The target is ribosome-binding factor A from the Patescibacteria group.

Target sequence: MPYRLAKTNELIKQELGKIIFREEEFGQGILLTILDVKSSVNLRDAAITISVLPSLKGEEVLKQLTARIGFLQHQLNKTLNMHPVPRIRFVLNNTKETSQNLDILLNKLKSEDVHD

Starting minibinder sequence: MSDDDRRRRRRRRRRRRKLRQLEQRKRLLERVKRYIKEEKENSDDDDDIDEYEEADQKLQTFLPNVDQLIKLAQ

Computed backbone of the complex, before any changes:
Amino acid sequence: MPYRLAKTNELIKQELGKIIFREEEFGQGILLTILDVKSSVNLRDAAITISVLPSLKGEEVLKQLTARIGFLQHQLNKTLNMHPVPRIRFVLNNTKETSQNLDILLNKLKSEDVHD
Amino acid sequence: MSDDDRRRRRRRRRRRRKLRQLEQRKRLLERVKRYIKEEKENSDDDDDIDEYEEADQKLQTFLPNVDQLIKLAQ
Repeated sequence: MPYRLAKTNELIKQELGKIIFREEEFGQGILLTILDVKSSVNLRDAAITISVLPSLKGEEVLKQLTARIGFLQHQLNKTLNMHPVPRIRFVLNNTKETSQNLDILLNKLKSEDVHD
Repeated sequence: MSDDDRRRRRRRRRRRRKLRQLEQRKRLLERVKRYIKEEKENSDDDDDIDEYEEADQKLQTFLPNVDQLIKLAQ
């Protein structure tokens, strides 16, 4: 991966992560992270791969982010000091996002960590 | 108190709550990672080991991104 492209992808990952953390609410117990950003070589488009816990909420979160994509794009454009800013789209990694083995362990250990 | 002050206070409270929730989730994920390590070492069943590996693979990508977000959000 070219150095300029890799640096741009990391910048988008960090800034978009902060924007989503600040501007979005997901249901109780839902956590989202950005796994990867892949921009096209001409920097016109960027695919934002997300991961969601619990895995069962992945499609719900994807739909919310996609419905708000114009707002999120605008926030990203304001933060990044580059022209043009890549047009973002969100994708879910279905192969690993459909595994519920982690969700089961989280539920098991969460019930054992009860606070007074 | 102005409407602007009220909005800033609400945003600060919301941010603090979200950060506390994220830190709580990080601690739970770290407990799960330790649990998986111990159970893989003690397991004789190949099917159980595969299930733990799938969970661990997701944890290995998820935890560093959570940690990065906590640092960025502070």

The structures and binding effects described here may be plausible, but all are predictions rather than measurements.

## Step 1: Arg31 and Val66

Does isoleucine in place of both Arg31 and Val66 in the binder improve, impair or maintain binding? It likely impairs it, so the starting design remains the parent sequence.

Arg31, on the binder's first helix, lies against target Leu109, hydrogen-bonds to its backbone and forms a salt bridge with target Asp113. Isoleucine cannot make those polar bonds and only grazes Leu109. On the second helix, position 66 stays marginally in touch with target Leu31. The lost bonds could explain the drop, but either mutation may contribute.

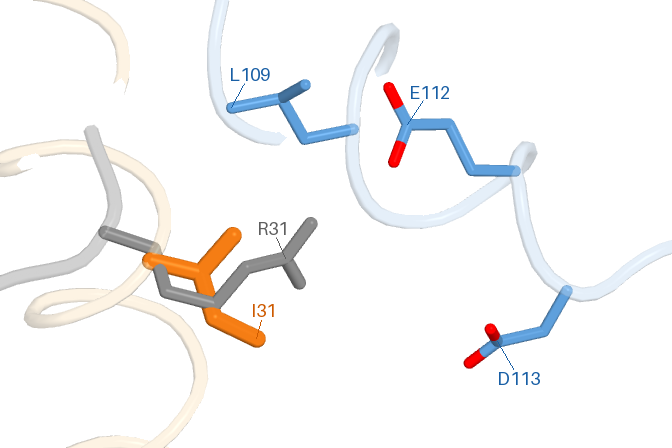
Isoleucine (orange) in place of binder Arg31 (gray), with target Leu109, Glu112 and Asp113 in blue. Dashes in these pictures mark polar contacts in a single prediction; a bond that most other predictions lack is treated as absent in the text.

## Step 2: Leu22 and Val66

Do lysine in place of Leu22 and methionine in place of Val66 reduce the binder's affinity? Yes, predicted affinity falls sharply, and both are discarded.

Leu22, on the first helix, rests on the hydrophobic target residues Phe21 and Leu31, while binder Val66 skims target Leu31 and Thr33. A charged lysine would probably suit this patch poorly, but the variant cannot be placed reliably on the target, so the cause is uncertain.

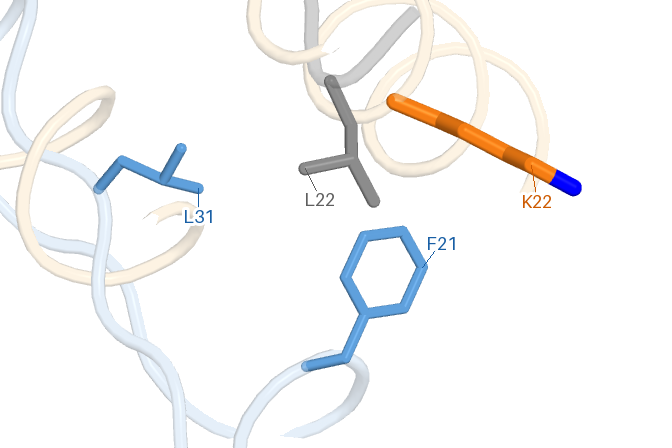
Lysine in place of binder Leu22, overlaid on the parent's pose beside target Phe21 and Leu31.

## Step 3: Gln21

Would you say aspartate in place of binder Gln21 raises binding? It doesn't; predicted binding is about flat, and the parent sequence stands.

Neither side chain makes lasting contact with the target from this first-helix position, so the new charge presumably has little to act on.

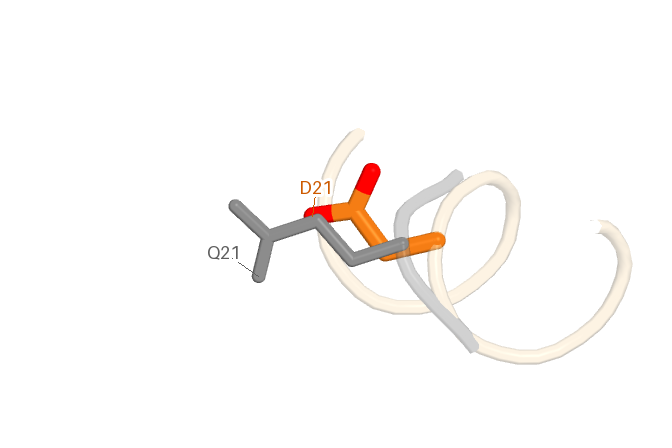
Aspartate in place of binder Gln21, with no target residue near enough to show.

## Step 4: Ile36 and Ala55

How would tryptophan in place of Ile36 and tyrosine in place of Ala55 change the binder's engagement with the target? They greatly weaken the modelled engagement, and neither is kept.

Ile36, on the first helix, touches target Leu105, and Ala55, on the second, fits against target Asn101 and Leu102. Adding large rings at both positions may crowd this target helix, though the variant yields no dependable arrangement in which to check.

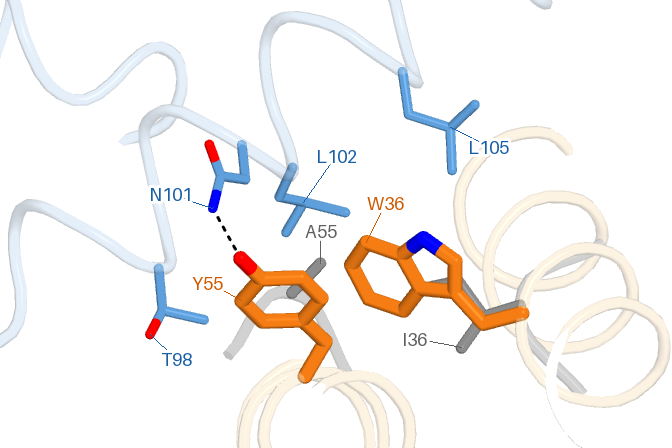
Tryptophan and tyrosine in place of binder Ile36 and Ala55, with target Thr98, Asn101, Leu102 and Leu105.

## Step 5: Arg31 and Ala73

What happens to binding with phenylalanine in place of binder Arg31 and lysine in place of Ala73? It is predicted to go down steeply, so the parent sequence stays.

Phenylalanine cannot reproduce the arginine's polar bonds to target Leu109 and Asp113. Lysine brings length and charge to the end of the second helix, where alanine meets target Phe21. Either could hurt, and how the variant would sit is unresolved.

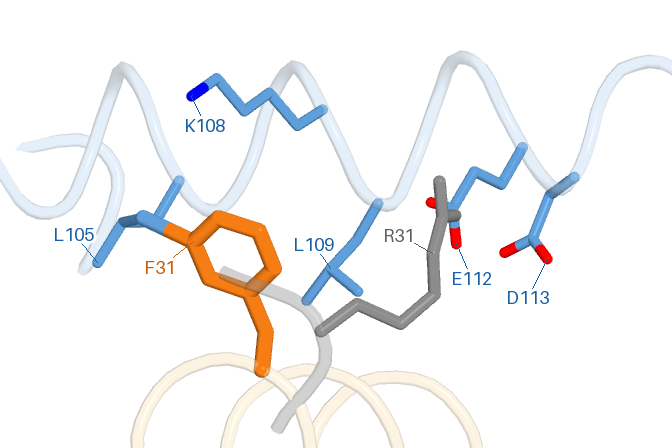
Phenylalanine in place of binder Arg31, with target Leu105, Lys108, Leu109, Glu112 and Asp113.

## Step 6: Val32 and Gln57

Is binding improved, impaired or maintained by leucine in place of binder Val32 and aspartate in place of Gln57? It is likely impaired, and the pair is dropped.

Val32, on the first helix, nestles among target Leu105, Leu106 and Leu109. Leucine also reaches target Leu102, but binder Arg31 loses its bond to the Leu109 backbone and binder Tyr35 leaves Leu105. The longer side chain may displace its neighbours. Position 57, on the second helix, has no stable contact either way, although its new charge could matter.

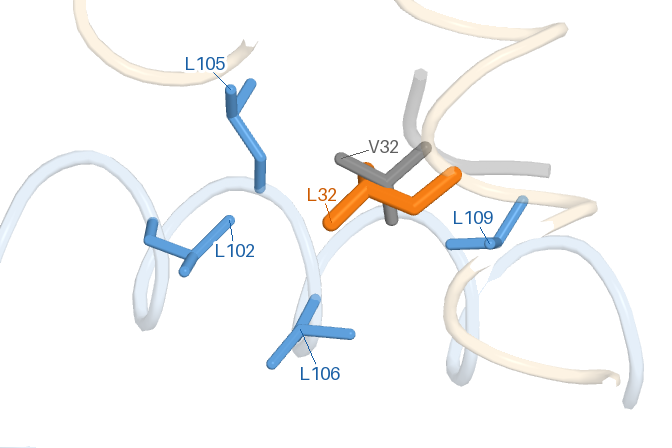
Leucine in place of binder Val32, with target Leu102, Leu105, Leu106 and Leu109.

## Step 7: Glu51

Does methionine in place of Glu51 reduce the binder's affinity? No, computed affinity seems steady, and the parent sequence keeps glutamate.

Both side chains lean on target Asn101 from the second helix, which suggests that this contact does not depend on a negative charge.

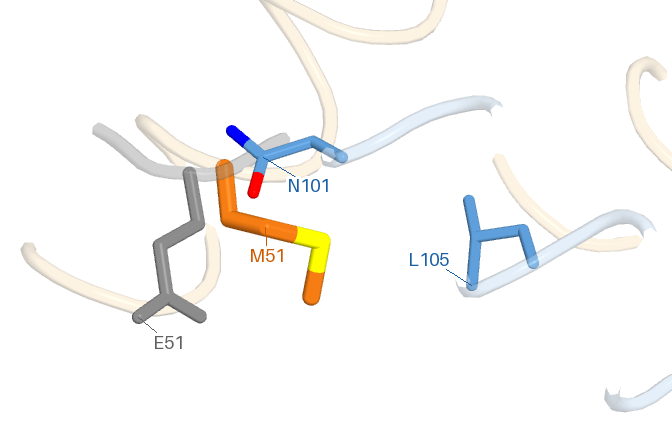
Methionine in place of binder Glu51, with target Asn101 and Leu105.

## Step 8: Val66

Does alanine in place of binder Val66 raise binding? It doesn't; it lowers predicted binding, so valine stays.

Alanine gives up valine's light touch on target Leu31 and Thr33, and contacts shift along the second helix. The binder gains contact with target Leu32 and Leu35 but loses hydrogen bonds to target Glu10 and Lys13. Valine may help seat this helix despite contributing little contact itself.

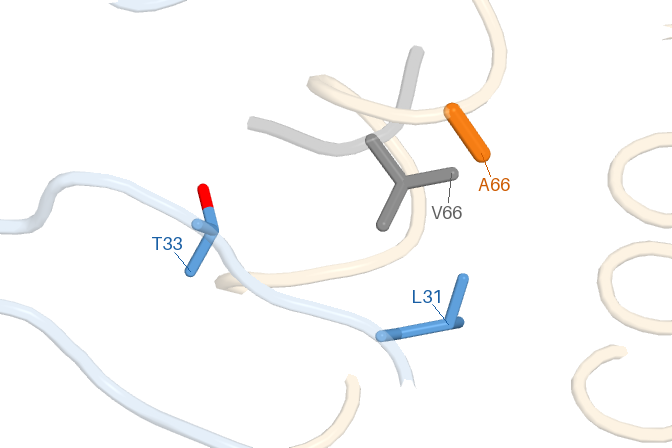
Alanine in place of binder Val66, with target Leu31 and Thr33.

## Step 9: Arg31 and Ala55

How would histidine in place of Arg31 and tyrosine in place of Ala55 change the binder's engagement? They are predicted to weaken it, and both are set aside.

Tyrosine spreads beyond alanine's footprint to target Thr98 and Leu105. Histidine, however, loses the salt bridge to target Asp113 and the bond to the Leu109 backbone, while binder Tyr35 loses its hydrogen bond to target Lys108. The extra packing apparently fails to compensate, though neither mutation can be blamed alone.

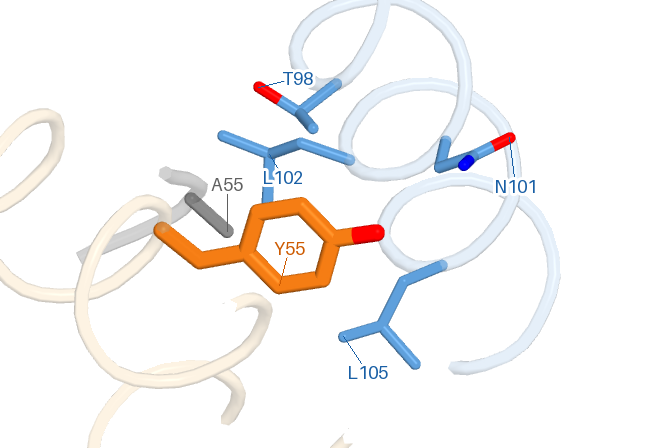
Tyrosine in place of binder Ala55, with target Thr98, Asn101, Leu102 and Leu105.

## Step 10: Leu69

What happens to binding with isoleucine in place of binder Leu69? It likely stays put, and the parent sequence is unchanged.

Late in the second helix, leucine lies against target Phe21. Isoleucine, similar in size and greasiness, preserves that contact and adds target Gly17 without evident benefit.

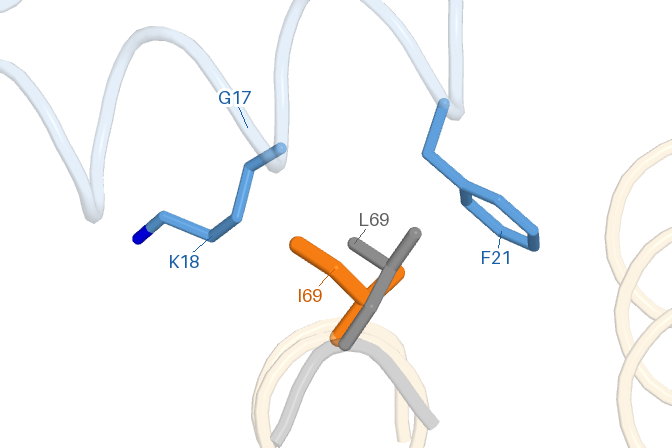
Isoleucine in place of binder Leu69, with target Gly17, Lys18 and Phe21.

## Step 11: Leu69 again

Does asparagine in place of binder Leu69 improve, impair or maintain binding? It likely improves it, and this variant becomes the parent sequence.

Though polar, asparagine still rests on target Phe21. Binder Tyr35, Thr61 and Phe62 gain packing with target Lys108, Leu35 and Leu32, respectively, while other contacts disappear, including that of binder Leu29 with target Leu106. The binder may settle differently, but the local contacts do not explain the gain.

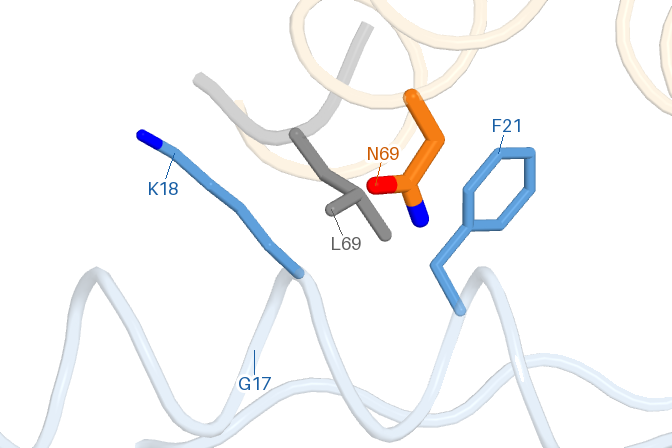
Asparagine in place of binder Leu69, with target Gly17, Lys18 and Phe21.

## Step 12: Glu54 and Ala73

Do arginine in place of Glu54 and glycine in place of Ala73 reduce the binder's affinity? Yes, expected affinity drops a long way, and neither is carried forward.

Both sit on the second helix. Glutamate hydrogen-bonds to target Asn101, whereas arginine merely brushes target Thr98. Glycine removes the methyl group that meets target Phe21 and may also loosen the helix end. Either loss could contribute.

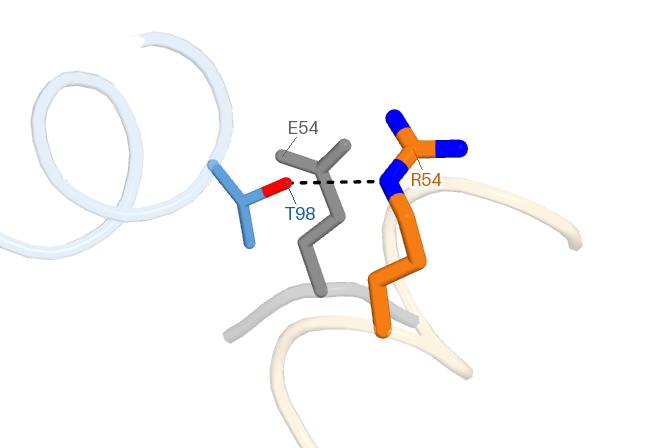
Arginine in place of binder Glu54 near target Thr98, with the parent overlaid on the new pose.

## Step 13: Arg25 and Val32

Would you say tyrosine in place of binder Arg25 and methionine in place of Val32 raise binding? They don't; modelled binding falls, and the parent sequence holds.

On the first helix, tyrosine retains arginine's contacts with target Gly29 and Leu31 and adds Leu106. Methionine extends to target Leu102, but binder Tyr35 no longer lies against target Lys108 and Leu109. This echoes step 6 and suggests that bulk at position 32 disturbs Tyr35, although neither step isolates it.

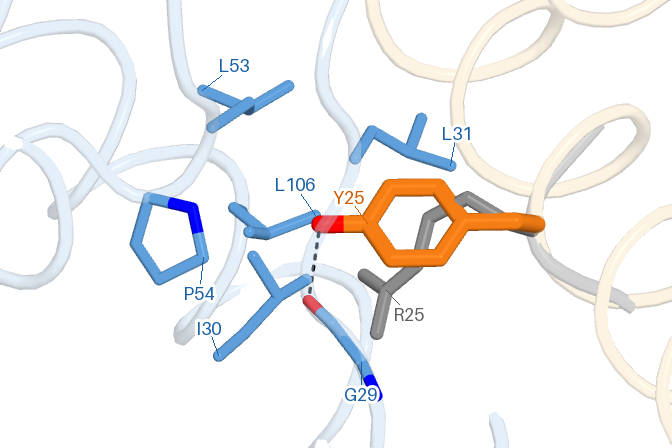
Tyrosine in place of binder Arg25, with target residues including Gly29, Leu31 and Leu106.

## Step 14: Glu51 and Gln68

How would histidine in place of Glu51 and threonine in place of Gln68 change the binder's engagement? They leave predicted engagement essentially unchanged and are not adopted.

Histidine maintains the contact with target Asn101. Farther along the second helix, threonine gives up glutamine's hydrogen bond to target Gln14, which appears to be worth little.

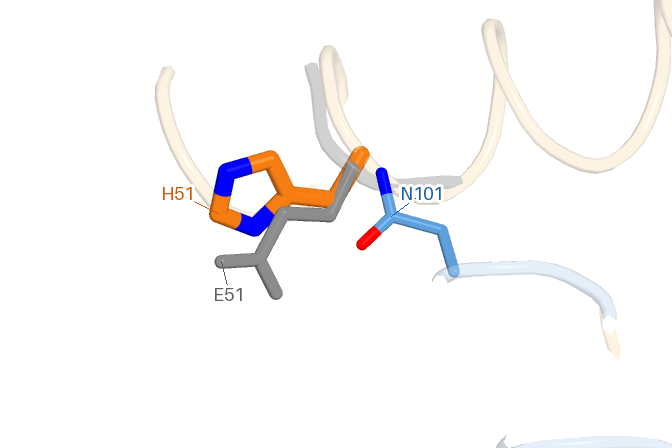
Histidine in place of binder Glu51, with target Asn101.

## Step 15: Arg25

What happens to binding with isoleucine in place of binder Arg25? It is expected to stay about level, so arginine remains.

Isoleucine loses the hydrogen bond to the backbone of target Gly29 but still covers target Leu31, and binder Lys18 regains a bond to the backbone of target Glu24. Nonpolar contact may be enough at position 25.

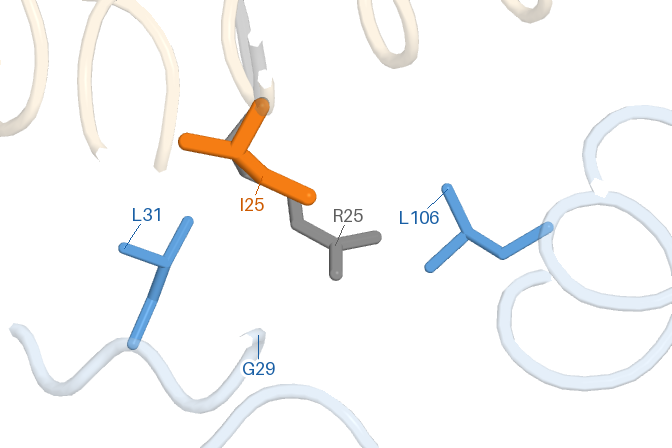
Isoleucine in place of binder Arg25, with target Gly29, Leu31 and Leu106.

## Step 16: Thr61

Is binding improved, impaired or maintained by alanine in place of binder Thr61? It is likely maintained, and the parent sequence keeps threonine.

From the second helix, threonine presses on Leu35 in a target strand. Alanine only skims target Thr33 and Leu35, so this packing seems dispensable.

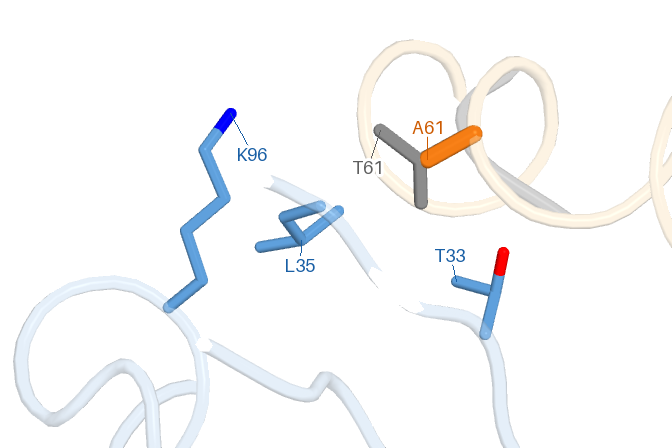
Alanine in place of binder Thr61, with target Thr33, Leu35 and Lys96.

## Step 17: Lys18 and Asn65

Do arginine in place of Lys18 and threonine in place of Asn65 reduce the binder's affinity? No, predicted affinity increases, and both enter the parent sequence alongside Asn69.

On the first helix, arginine lies against target Phe21 and Glu25 as lysine does, but bonds to the backbone of Phe21 and Glu24 instead of Phe21 and Arg22. On the second, threonine keeps asparagine's contact with target Thr33 and adds a hydrogen bond to it. Better-placed polar groups may explain the gain, but the credit cannot be divided between the mutations.

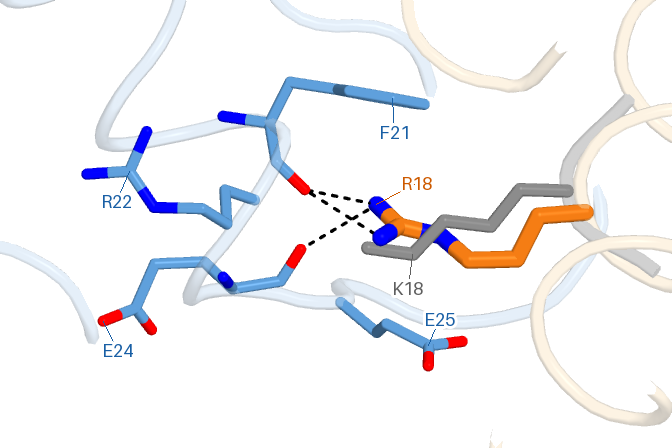
Arginine in place of binder Lys18, with target Phe21, Arg22, Glu24 and Glu25.

## Step 18: Arg25 again

Does isoleucine in place of binder Arg25 raise binding in this new parent sequence? It doesn't; computed binding is roughly flat, and arginine stays.

Here both side chains rest against target Gly29 and Leu31, and arginine has no hydrogen bond to lose. Its charge again seems unnecessary.

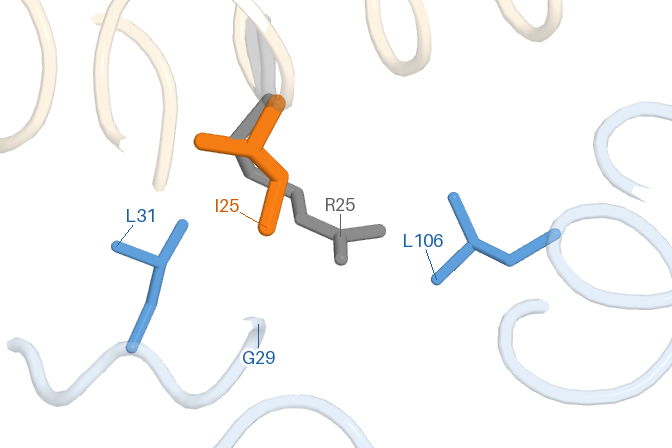
Isoleucine in place of binder Arg25, beside target Gly29, Leu31 and Leu106.

## Step 19: Phe62

How would aspartate in place of Phe62 change the binder's engagement? It severely weakens predicted engagement and is rejected.

From the second helix, the phenylalanine ring spans the target's strands, touching Leu31, Leu32, Thr33, Ser51, Val52 and Leu53. Aspartate reaches only Leu53. It probably pays both for lost packing and for bringing a charge to a largely nonpolar surface.

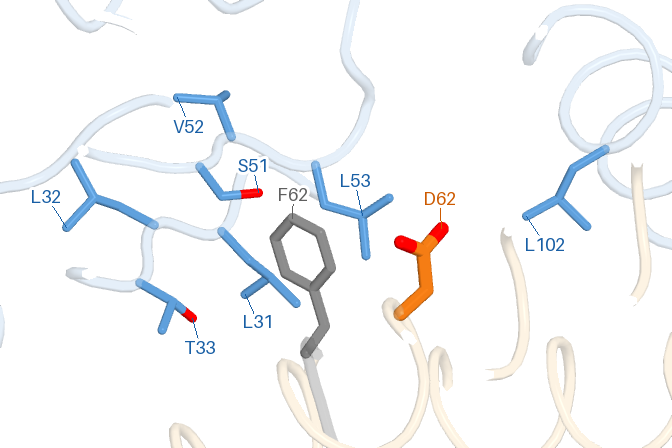
Aspartate in place of binder Phe62, with target residues including Leu31, Thr33, Val52 and Leu53.

## The resulting design

The best design overall has arginine in place of Lys18, threonine in place of Asn65 and asparagine in place of Leu69. It is predicted to bind better than the start, and its interface is modelled with confidence.

Final sequence: MSDDDRRRRRRRRRRRRRLRQLEQRKRLLERVKRYIKEEKENSDDDDDIDEYEEADQKLQTFLPTVDQNIKLAQ

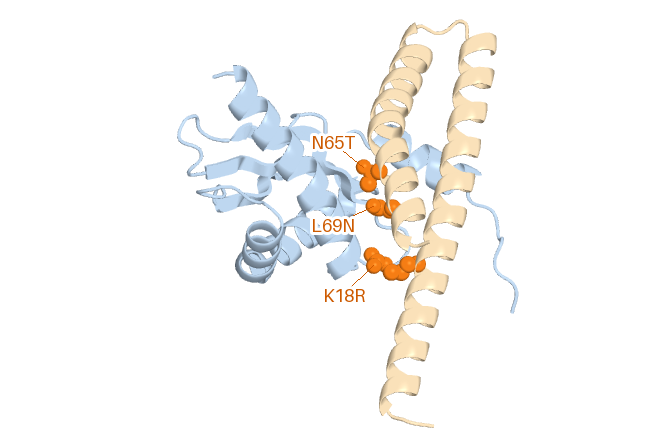
The whole final complex, with the target pale blue, the binder pale orange and the mutated side chains as orange spheres.

The predictions favor a large hydrophobic side chain, here phenylalanine, at binder position 62 over the target's strands, with valine rather than alanine at 66. Along the target's leucine-rich helix, they favor the modest bulk of binder Val32, Ile36 and Ala55, flanked by hydrogen bonds from Arg31 and Glu54, although that evidence comes from paired mutations.

Around target Phe21, the favored binder has Leu22, Asn69 and Ala73. It also pairs Arg18, which bonds to the target backbone, with Thr65, which bonds to target Thr33. Binder Arg14 and Arg17 form salt bridges with target Glu25 but are untested, while binder positions 21, 25, 51, 61 and 68 tolerate at least some change.

Above all, the predictions argue against aspartate at binder position 62. More tentatively, they discourage enlarging positions 32, 36 and 55, replacing Arg31 or Glu54, putting lysine at 22, or exchanging Ala73 for lysine or glycine.